# Side-chain changes in a minibinder against a peptidase A2 domain

The site on this peptidase A2 domain-containing protein, from the TACK group, posed a mixed chemical problem. Its loops and strands placed nonpolar side chains beside charges and exposed backbone, so a binder had to cover greasy surface without leaving polar groups unpaired. Nothing was assayed: all structures and effects on binding were computed predictions.

Target sequence: MRVLMGFVKVRAGIFNPAAPERTVEVDGIVDTGAIYTVIRRDILEGLGIKPSRRRRFKAFGGYVERDVGDAGLILMGERRVVPVIFGETEDTMVIGVTALEIFGLEVDPVRGTLKEAELLLL

Starting binder, 88 residues: QIYYFTYEEVVSNPSLLLIVVRHYMYLLAEKEKFTEEDREKIREFLEELLEGSEGNEKSRAIAKRLLYEHENDPEFYRKFAKRFIIFQ

Structure prediction before any mutation:
Amino acid sequence: MRVLMGFVKVRAGIFNPAAPERTVEVDGIVDTGAIYTVIRRDILEGLGIKPSRRRRFKAFGGYVERDVGDAGLILMGERRVVPVIFGETEDTMVIGVTALEIFGLEVDPVRGTLKEAELLLL
Amino acid sequence: QIYYFTYEEVVSNPSLLLIVVRHYMYLLAEKEKFTEEDREKIREFLEELLEGSEGNEKSRAIAKRLLYEHENDPEFYRKFAKRFIIFQ
Repeated sequence: MRVLMGFVKVRAGIFNPAAPERTVEVDGIVDTGAIYTVIRRDILEGLGIKPSRRRRFKAFGGYVERDVGDAGLILMGERRVVPVIFGETEDTMVIGVTALEIFGLEVDPVRGTLKEAELLLL
Repeated sequence: QIYYFTYEEVVSNPSLLLIVVRHYMYLLAEKEKFTEEDREKIREFLEELLEGSEGNEKSRAIAKRLLYEHENDPEFYRKFAKRFIIFQ
């Protein structure tokens, strides 16, 4: 079993809305099973982004507390502010569902990329 | 642009191990019929991860815990496949 399974990989820009001229590019995976985007703490803090609160999450093996805040995200040339979890050093960088929804994006499984989501008006 | 994680990448990164296992269980939970063969596939997958994680204590502890939960709760794969954000 040499390769396990595929995920859509993206390269995203991160910026501080209060100082948007500086950006850091990161690689992450799109995980439609994750609500929040996870970005390493050292990246967020290096951009001067501060957490706004701590939250407790039910994780495997019990509850964990994580700092949460808001960060600027650049995907497909668009810039938006999204909620983020401040990730630990070992956490995988993940683009979550709330970010996809804010950008109006969905996974294109055929191309292995992100695409504009179809809009539904009822 | 689909990126495939290697076995070595997964067993050496505890966070990634959890993501991959959750995704695997999600794919099986989406099937019209979940069979005993599917349950055995999950067990075999978790055993492989446990064996391959000998060099990473955190990954090994996670794999061991996942295997325990799978063997002791017939519905664990379905529960773990679901996304959790629970606020206190």

Target residues are always labeled as such below; all others belong to the binder. In the starting model, the binder's N-terminal loop paired with the backbone of target F7 and K9. Helix 2 lay across target M5, F7, I29 and D31, while helices 2, 4 and 5 surrounded target F60. Each step mutated the reference, meaning the best design so far, and only predicted improvements were carried forward.

## Step 1: L66->W and R83->T

When L66->W and R83->T were modeled, the complex was greatly destabilized. L66 in helix 4 had rested against target F60, and loop residue R83 had grazed target G33. The variant could not be placed reliably. A bulky indole may have crowded target F60, but neither mutation was tested alone.

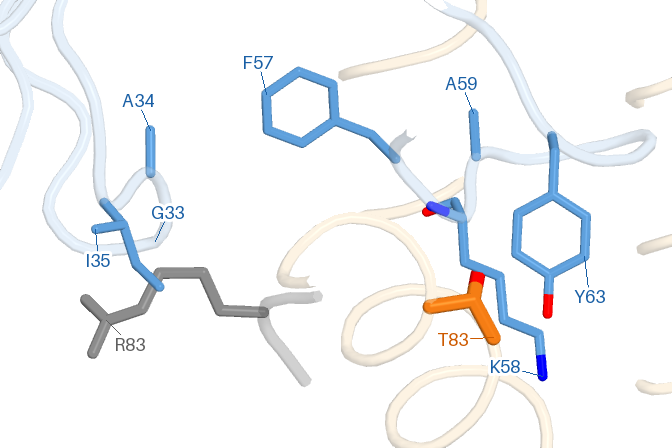
R83->T overlaid on the earlier pose near target G33, I35 and K58, with the old side chain gray, the new one orange and target residues blue. Each close-up shows one of several predicted models, with close polar atoms joined by dashes; the description keeps to bonds found in a majority of the models.

## Step 2: E69->Q

Once E69->Q was introduced, predicted binding became neither tighter nor weaker. Both acid and amide only brushed target F60 from helix 4, suggesting that the charge mattered little. F76 lost its contact with that ring at no evident cost, and the start remained the reference.

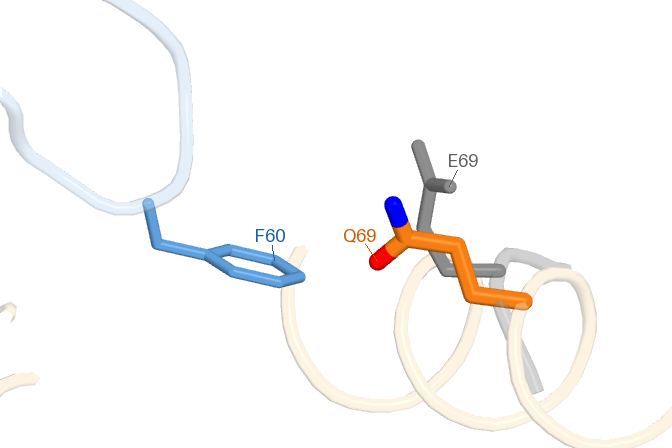
E69->Q beside target F60.

## Step 3: Q1->F, Y3->T, Y4->Q and I19->S

For predicted binding, combining Q1->F, Y3->T, Y4->Q and I19->S was harmful. Q1 and Y3 had paired with the target backbone, Y4 had covered target V3, M5 and G6, and I19 had met target F7, I29 and T92. No dependable arrangement emerged for the variant. Serine may have left that largely nonpolar patch poorly covered, although the loop mutations could also have contributed.

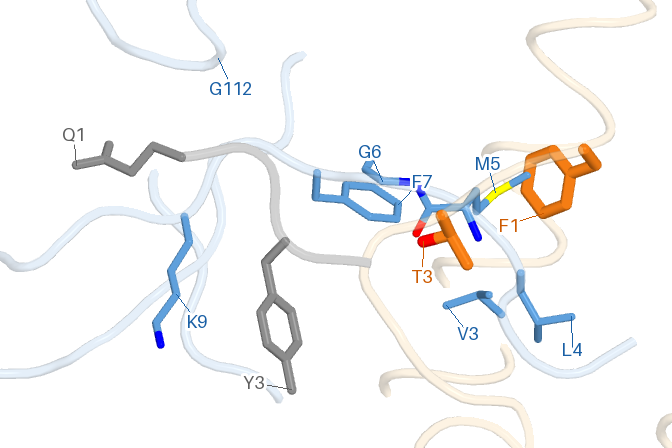
Q1->F and Y3->T overlaid on the earlier pose near target F7, K9 and G112.

## Step 4: Y4->T

When Y4->T was modeled, the complex was stabilized. Tyrosine had lain over target V3, M5 and G6, whereas threonine sat against target R2 and hydrogen-bonded to it through its own backbone. F5 and Y7 gained backbone pairing with target V3 and M1, respectively, and T6 reached target R2, though V20 left target M5. A small, beta-branched residue plausibly helped the two chains run side by side. This variant became the reference.

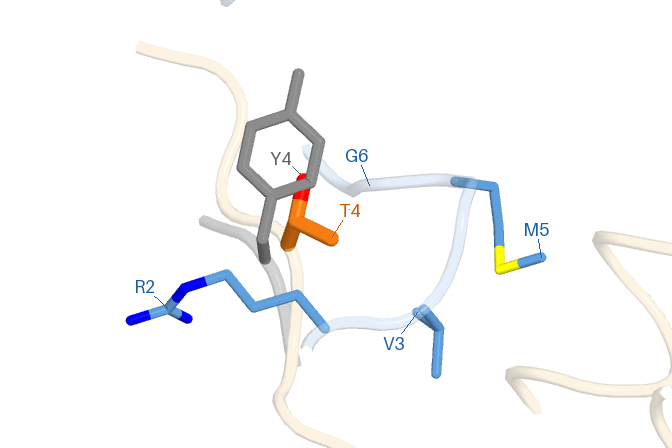
Y4->T with target R2, V3, M5 and G6.

## Step 5: T6->F and S15->K

Once T6->F and S15->K were introduced, predicted binding became much weaker. T6 had touched target R2, while S15 in helix 2 had sat against target D91 and hydrogen-bonded to the side chain and backbone of target T92. The variant's position was uncertain. Lysine was probably too long to reproduce serine's close bonds, though its effect could not be separated from phenylalanine's.

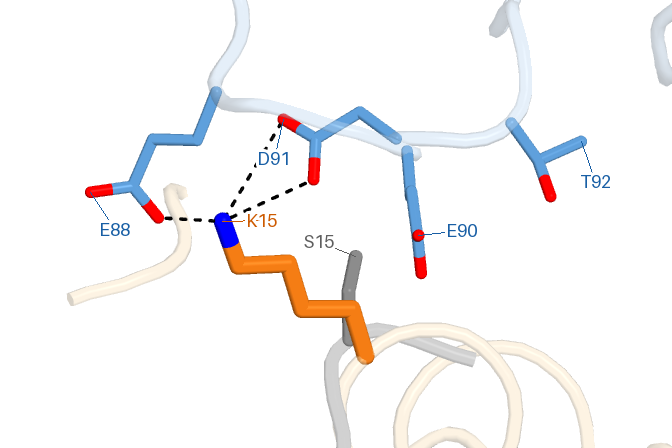
S15->K near target E88, E90, D91 and T92.

## Step 6: P14->H and L66->F

For modeled binding, P14->H with L66->F was very harmful. P14 had made no lasting target contact, L66 had leaned on target F60, and the variant found no trustworthy placement. As in step 1, an aromatic ring at 66 may have been too large. Losing proline could also have altered the start of helix 2.

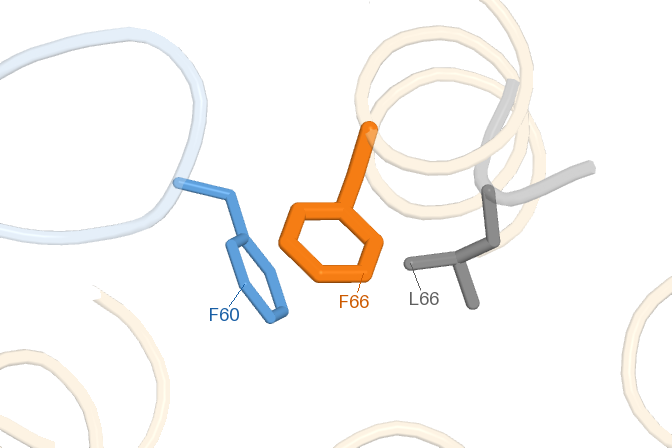
L66->F beside target F60.

## Step 7: Y26->K and I85->N

When Y26->K and I85->N were modeled, the complex was stabilized. Binder I85 had only skimmed target K58, but N85 settled against target A34, Y36 and I85 and hydrogen-bonded to the backbone of target I35 and Y36. Nearby, R83 gained a bond to the backbone of target T32. K26 grazed that threonine, where Y26 had lacked a consistent partner. An amide can both donate and accept hydrogen bonds, which suits exposed backbone, but its contribution was not isolated. Both mutations entered the reference.

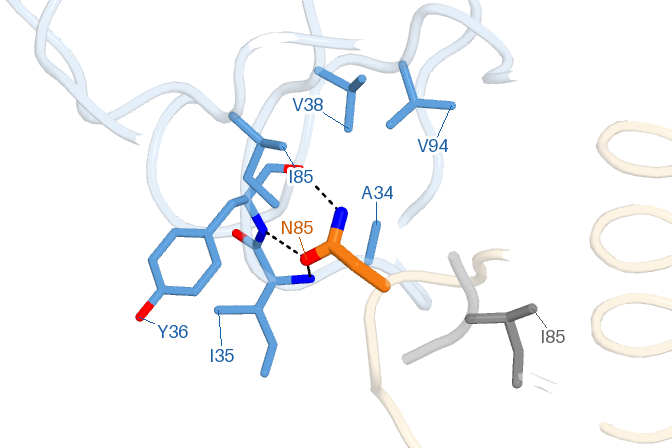
I85->N near target A34, I35, Y36 and I85, with the old binder overlaid on the new pose.

## Step 8: I19->M

Once I19->M was introduced, the design became a weaker binder in the model. Isoleucine had contacted target F7 and T92; methionine kept these and also reached target I29 and D31, while R83 lost target V97. The added contacts did not explain the decline. Perhaps the compact, branched isoleucine fitted better than a longer, flexible chain.

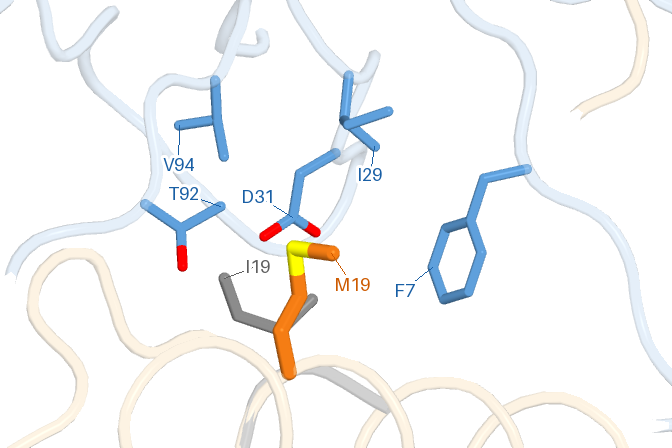
I19->M among target F7, I29, D31 and T92.

## Step 9: Q1->A and L16->M

For predicted binding, Q1->A with L16->M was harmful. Q1 had formed backbone hydrogen bonds with target K9 and G112, whereas A1 merely brushed the latter. M16 lay against target I29 and T92, where leucine had hardly reached the threonine, and Y7 and E48 gained polar interactions with target R2. Loosening of the N-terminus may have outweighed these gains.

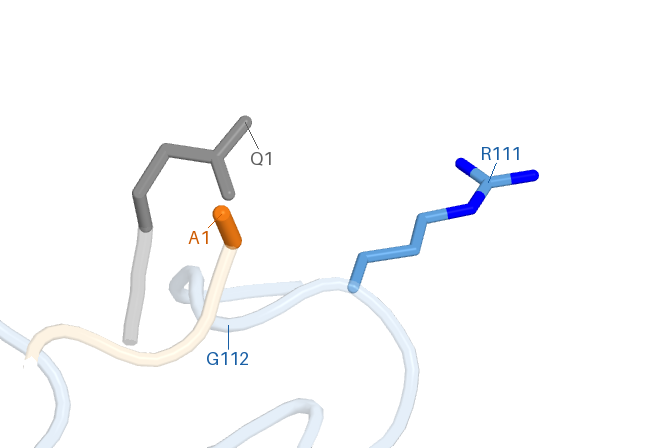
Q1->A near target R111 and G112.

## Step 10: L18->T, Y24->F, R65->K and R83->L

When L18->T, Y24->F, R65->K and R83->L were modeled, the complex was severely destabilized. L18 and R65 had flanked target F60, Y24 had covered target M5, and R65 and R83 had hydrogen-bonded to the backbone of target F60 and T32, respectively. With several regions disturbed and no reliable structure for the variant, the cause remained unresolved.

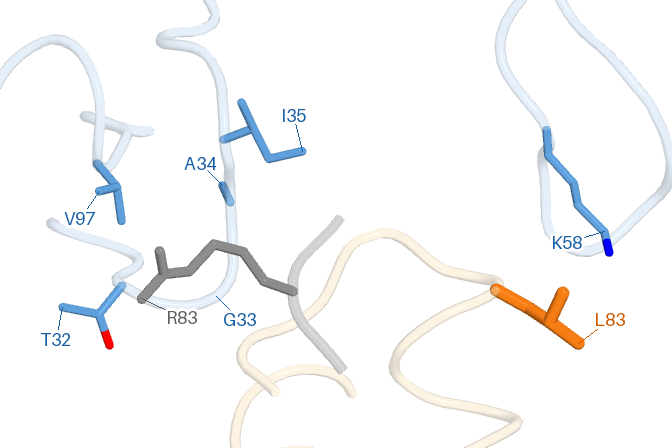
R83->L overlaid on the earlier pose near target T32, G33, I35 and V97.

## Step 11: I19->H and R65->L

Once I19->H and R65->L were introduced, expected binding became far weaker. H19 retained isoleucine's partners, reached target I29 and hydrogen-bonded to target D31, but F5 and V20 both lost contact with target F7. L65 still touched target F60 but lacked arginine's bond to its backbone. A polar ring at 19 may have disrupted nonpolar packing, and the missing bond may have added to the cost.

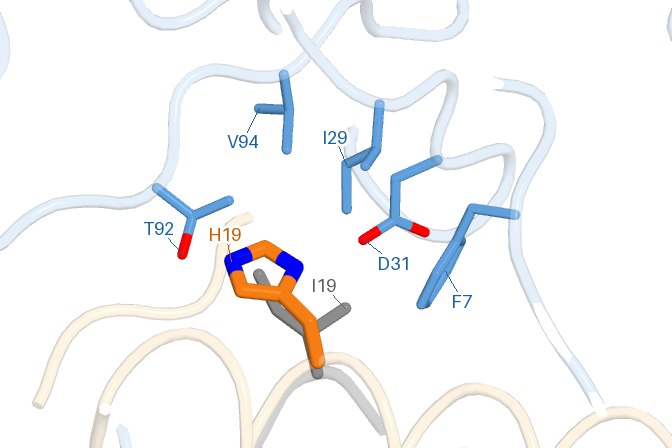
I19->H among target F7, I29, D31 and T92.

## Step 12: Y7->I and F45->Y

For computed binding, Y7->I with F45->Y was beneficial. In helix 3, F45 had no persistent target contact in the reference, whereas Y45 reached target M5. In helix 1, I7 gave up tyrosine's faint contact with target R2. H23 gained a hydrogen bond to the backbone of target G6 and K26 met target G33, although Q1 lost its pairing with target K9. Better coverage around target M5 offered one explanation, and both mutations were kept.

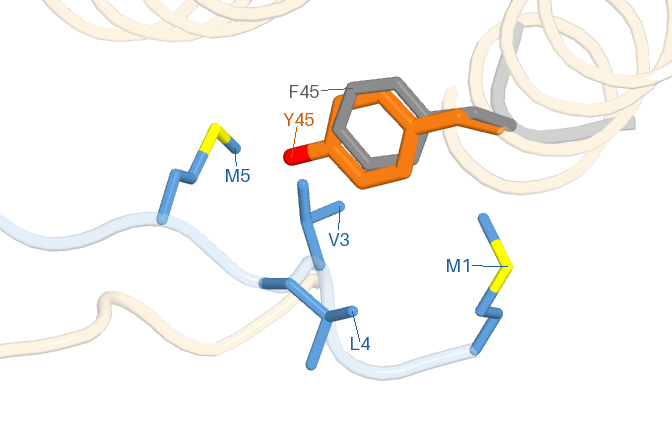
F45->Y near target M1, V3, L4 and M5.

## Step 13: Y24->F and N85->V

When Y24->F and N85->V were modeled, the complex was destabilized. F24 preserved tyrosine's contacts with target V3 and M5. V85, however, traded asparagine's contacts, including its bonds to the backbone of target I35 and Y36, for contact with target F57, which F87 lost. Valine's side chain cannot hydrogen-bond, making it the likelier, though unproven, cause.

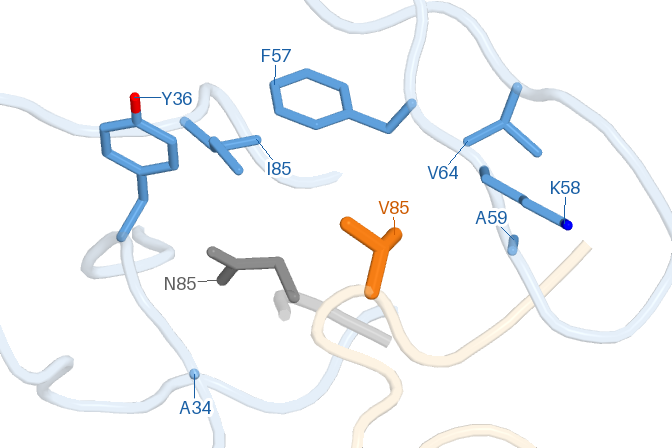
N85->V near target A34, Y36, F57 and I85.

## Step 14: R65->Q and L66->I

Once R65->Q and L66->I were introduced, predicted affinity stayed about the same. Both positions still lay against target F60, although the hydrogen bond from 65 to its backbone disappeared. That bond thus seemed dispensable here, making it a less likely explanation for step 11. Isoleucine preserved leucine's size and aliphatic character. The reference was unchanged.

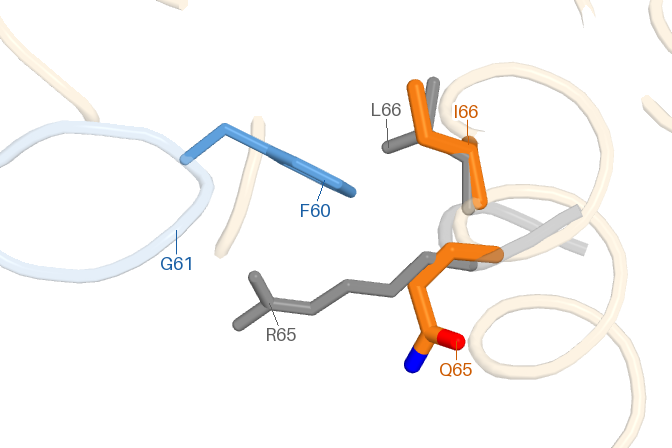
R65->Q and L66->I beside target F60 and G61.

## Step 15: I2->L, Y3->H, I62->L and R83->V

For predicted binding, combining I2->L, Y3->H, I62->L and R83->V was beneficial. L2 kept target G6 and G112 and added target F7 and V8. H3 preserved the backbone pairing with target F7, and L62 stayed against target F60. V83 retained target G33 and I35 but not V97, and K26 lost a hydrogen bond to target T32. Leucine's different branching may have improved the fit at position 2, but no mutation was isolated. All four joined the reference.

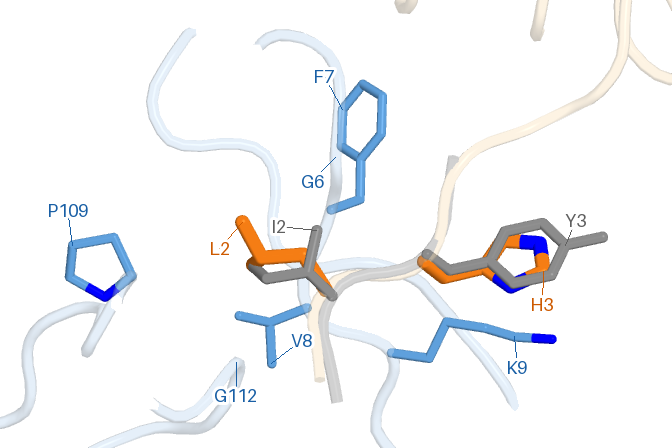
I2->L and Y3->H with target G6, F7, V8, K9 and G112.

## Step 16: F87->Y

When F87->Y was modeled, the complex was strongly destabilized. Loop residue F87 had nestled among target F57, V64, R66, I85 and D91 and paired with the backbone of target F60. Y87 made only glancing contact with target F57, K58 and R66, and R65 lost its bond to target F60. The pocket apparently could not accommodate a hydroxyl, which needs both room and a polar partner.

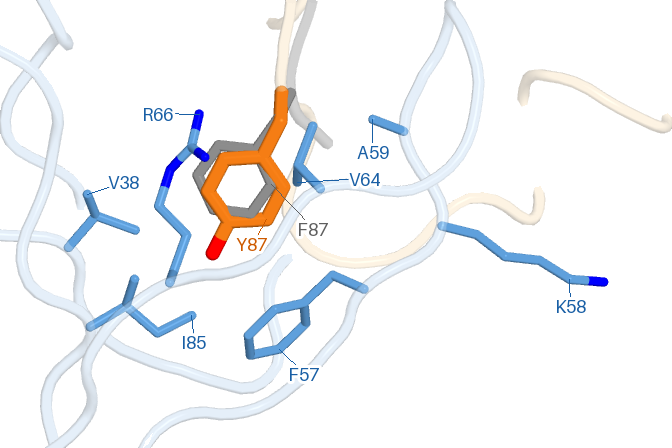
F87->Y near target F57, V64, R66 and I85.

## Step 17: R22->F

Once R22->F was introduced, predicted binding became much weaker. From helix 2, R22 had formed a salt bridge with target D31 and a hydrogen bond to the backbone of target G33. Phenylalanine could supply neither and found no stable partner. S15, L16 and I19 also lost interactions with target T92, suggesting that arginine had helped position the helix.

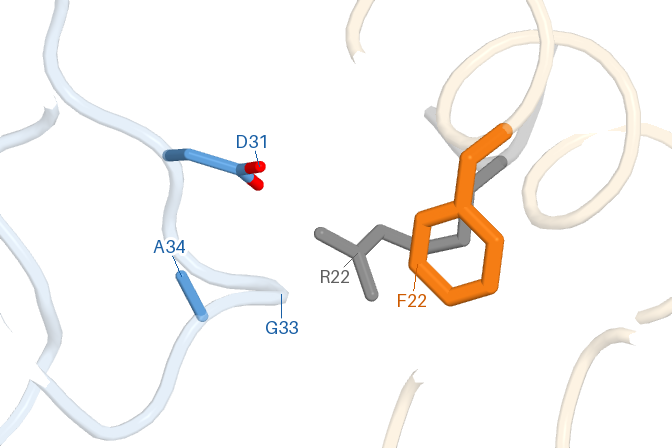
R22->F near target D31, G33 and A34.

## Step 18: S15->N, E48->R, R65->V and V83->S

For modeled binding, combining S15->N, E48->R, R65->V and V83->S was very harmful. N15 still bonded to the backbone of target T92 but no longer to its side chain, and L16 and I19 lost their hold on that residue. R48 lacked glutamate's light contact with target R2, V65 touched target F60 without hydrogen-bonding, and S83 abandoned target G33 and I35. These losses may have acted together.

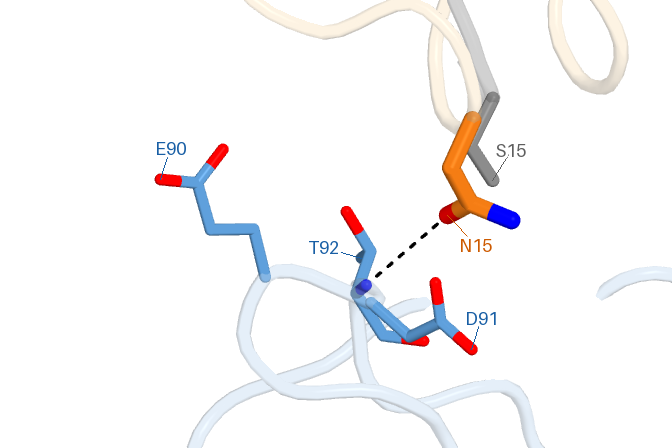
S15->N near target E90, D91 and T92.

## The resulting design and the target's preferences

The best design was the reference from step 15, predicted to bind far better than the start. It carried I2->L, Y3->H, Y4->T, Y7->I, Y26->K, F45->Y, I62->L, R83->V and I85->N.

Final sequence: QLHTFTIEEVVSNPSLLLIVVRHYMKLLAEKEKFTEEDREKIREYLEELLEGSEGNEKSRALAKRLLYEHENDPEFYRKFAKVFNIFQ

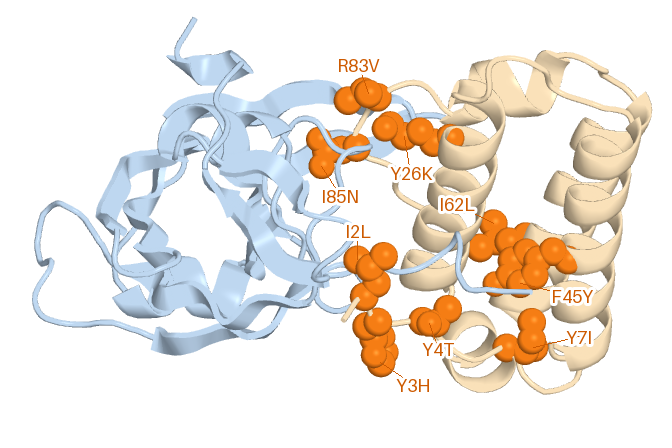
The whole final complex, with the target pale blue, the binder pale orange and side chains that differ from the start as orange spheres.

Single mutations gave the clearest guidance. The predictions favored arginine at 22 against target D31, phenylalanine at 87 in the pocket by target F57 and V64, isoleucine at 19 against target F7, and threonine over tyrosine at 4. They disfavored replacing R22 with a nonpolar ring, adding a hydroxyl at 87 or lengthening the side chain at 19.

Grouped mutations supported more tentative advice. The predictions favored small polar side chains where the target offered hydrogen bonds: S15 at target T92, and N85 at the backbone of target I35 and Y36. They also favored an N-terminal loop paired with the target backbone, L2 beside target V8, Y24 and Y45 over target M5, and aliphatic residues at 18, 62 and 66 around target F60. On this evidence, the changes to avoid were aromatic bulk at 66, larger residues at 15 and nonpolar ones at 85.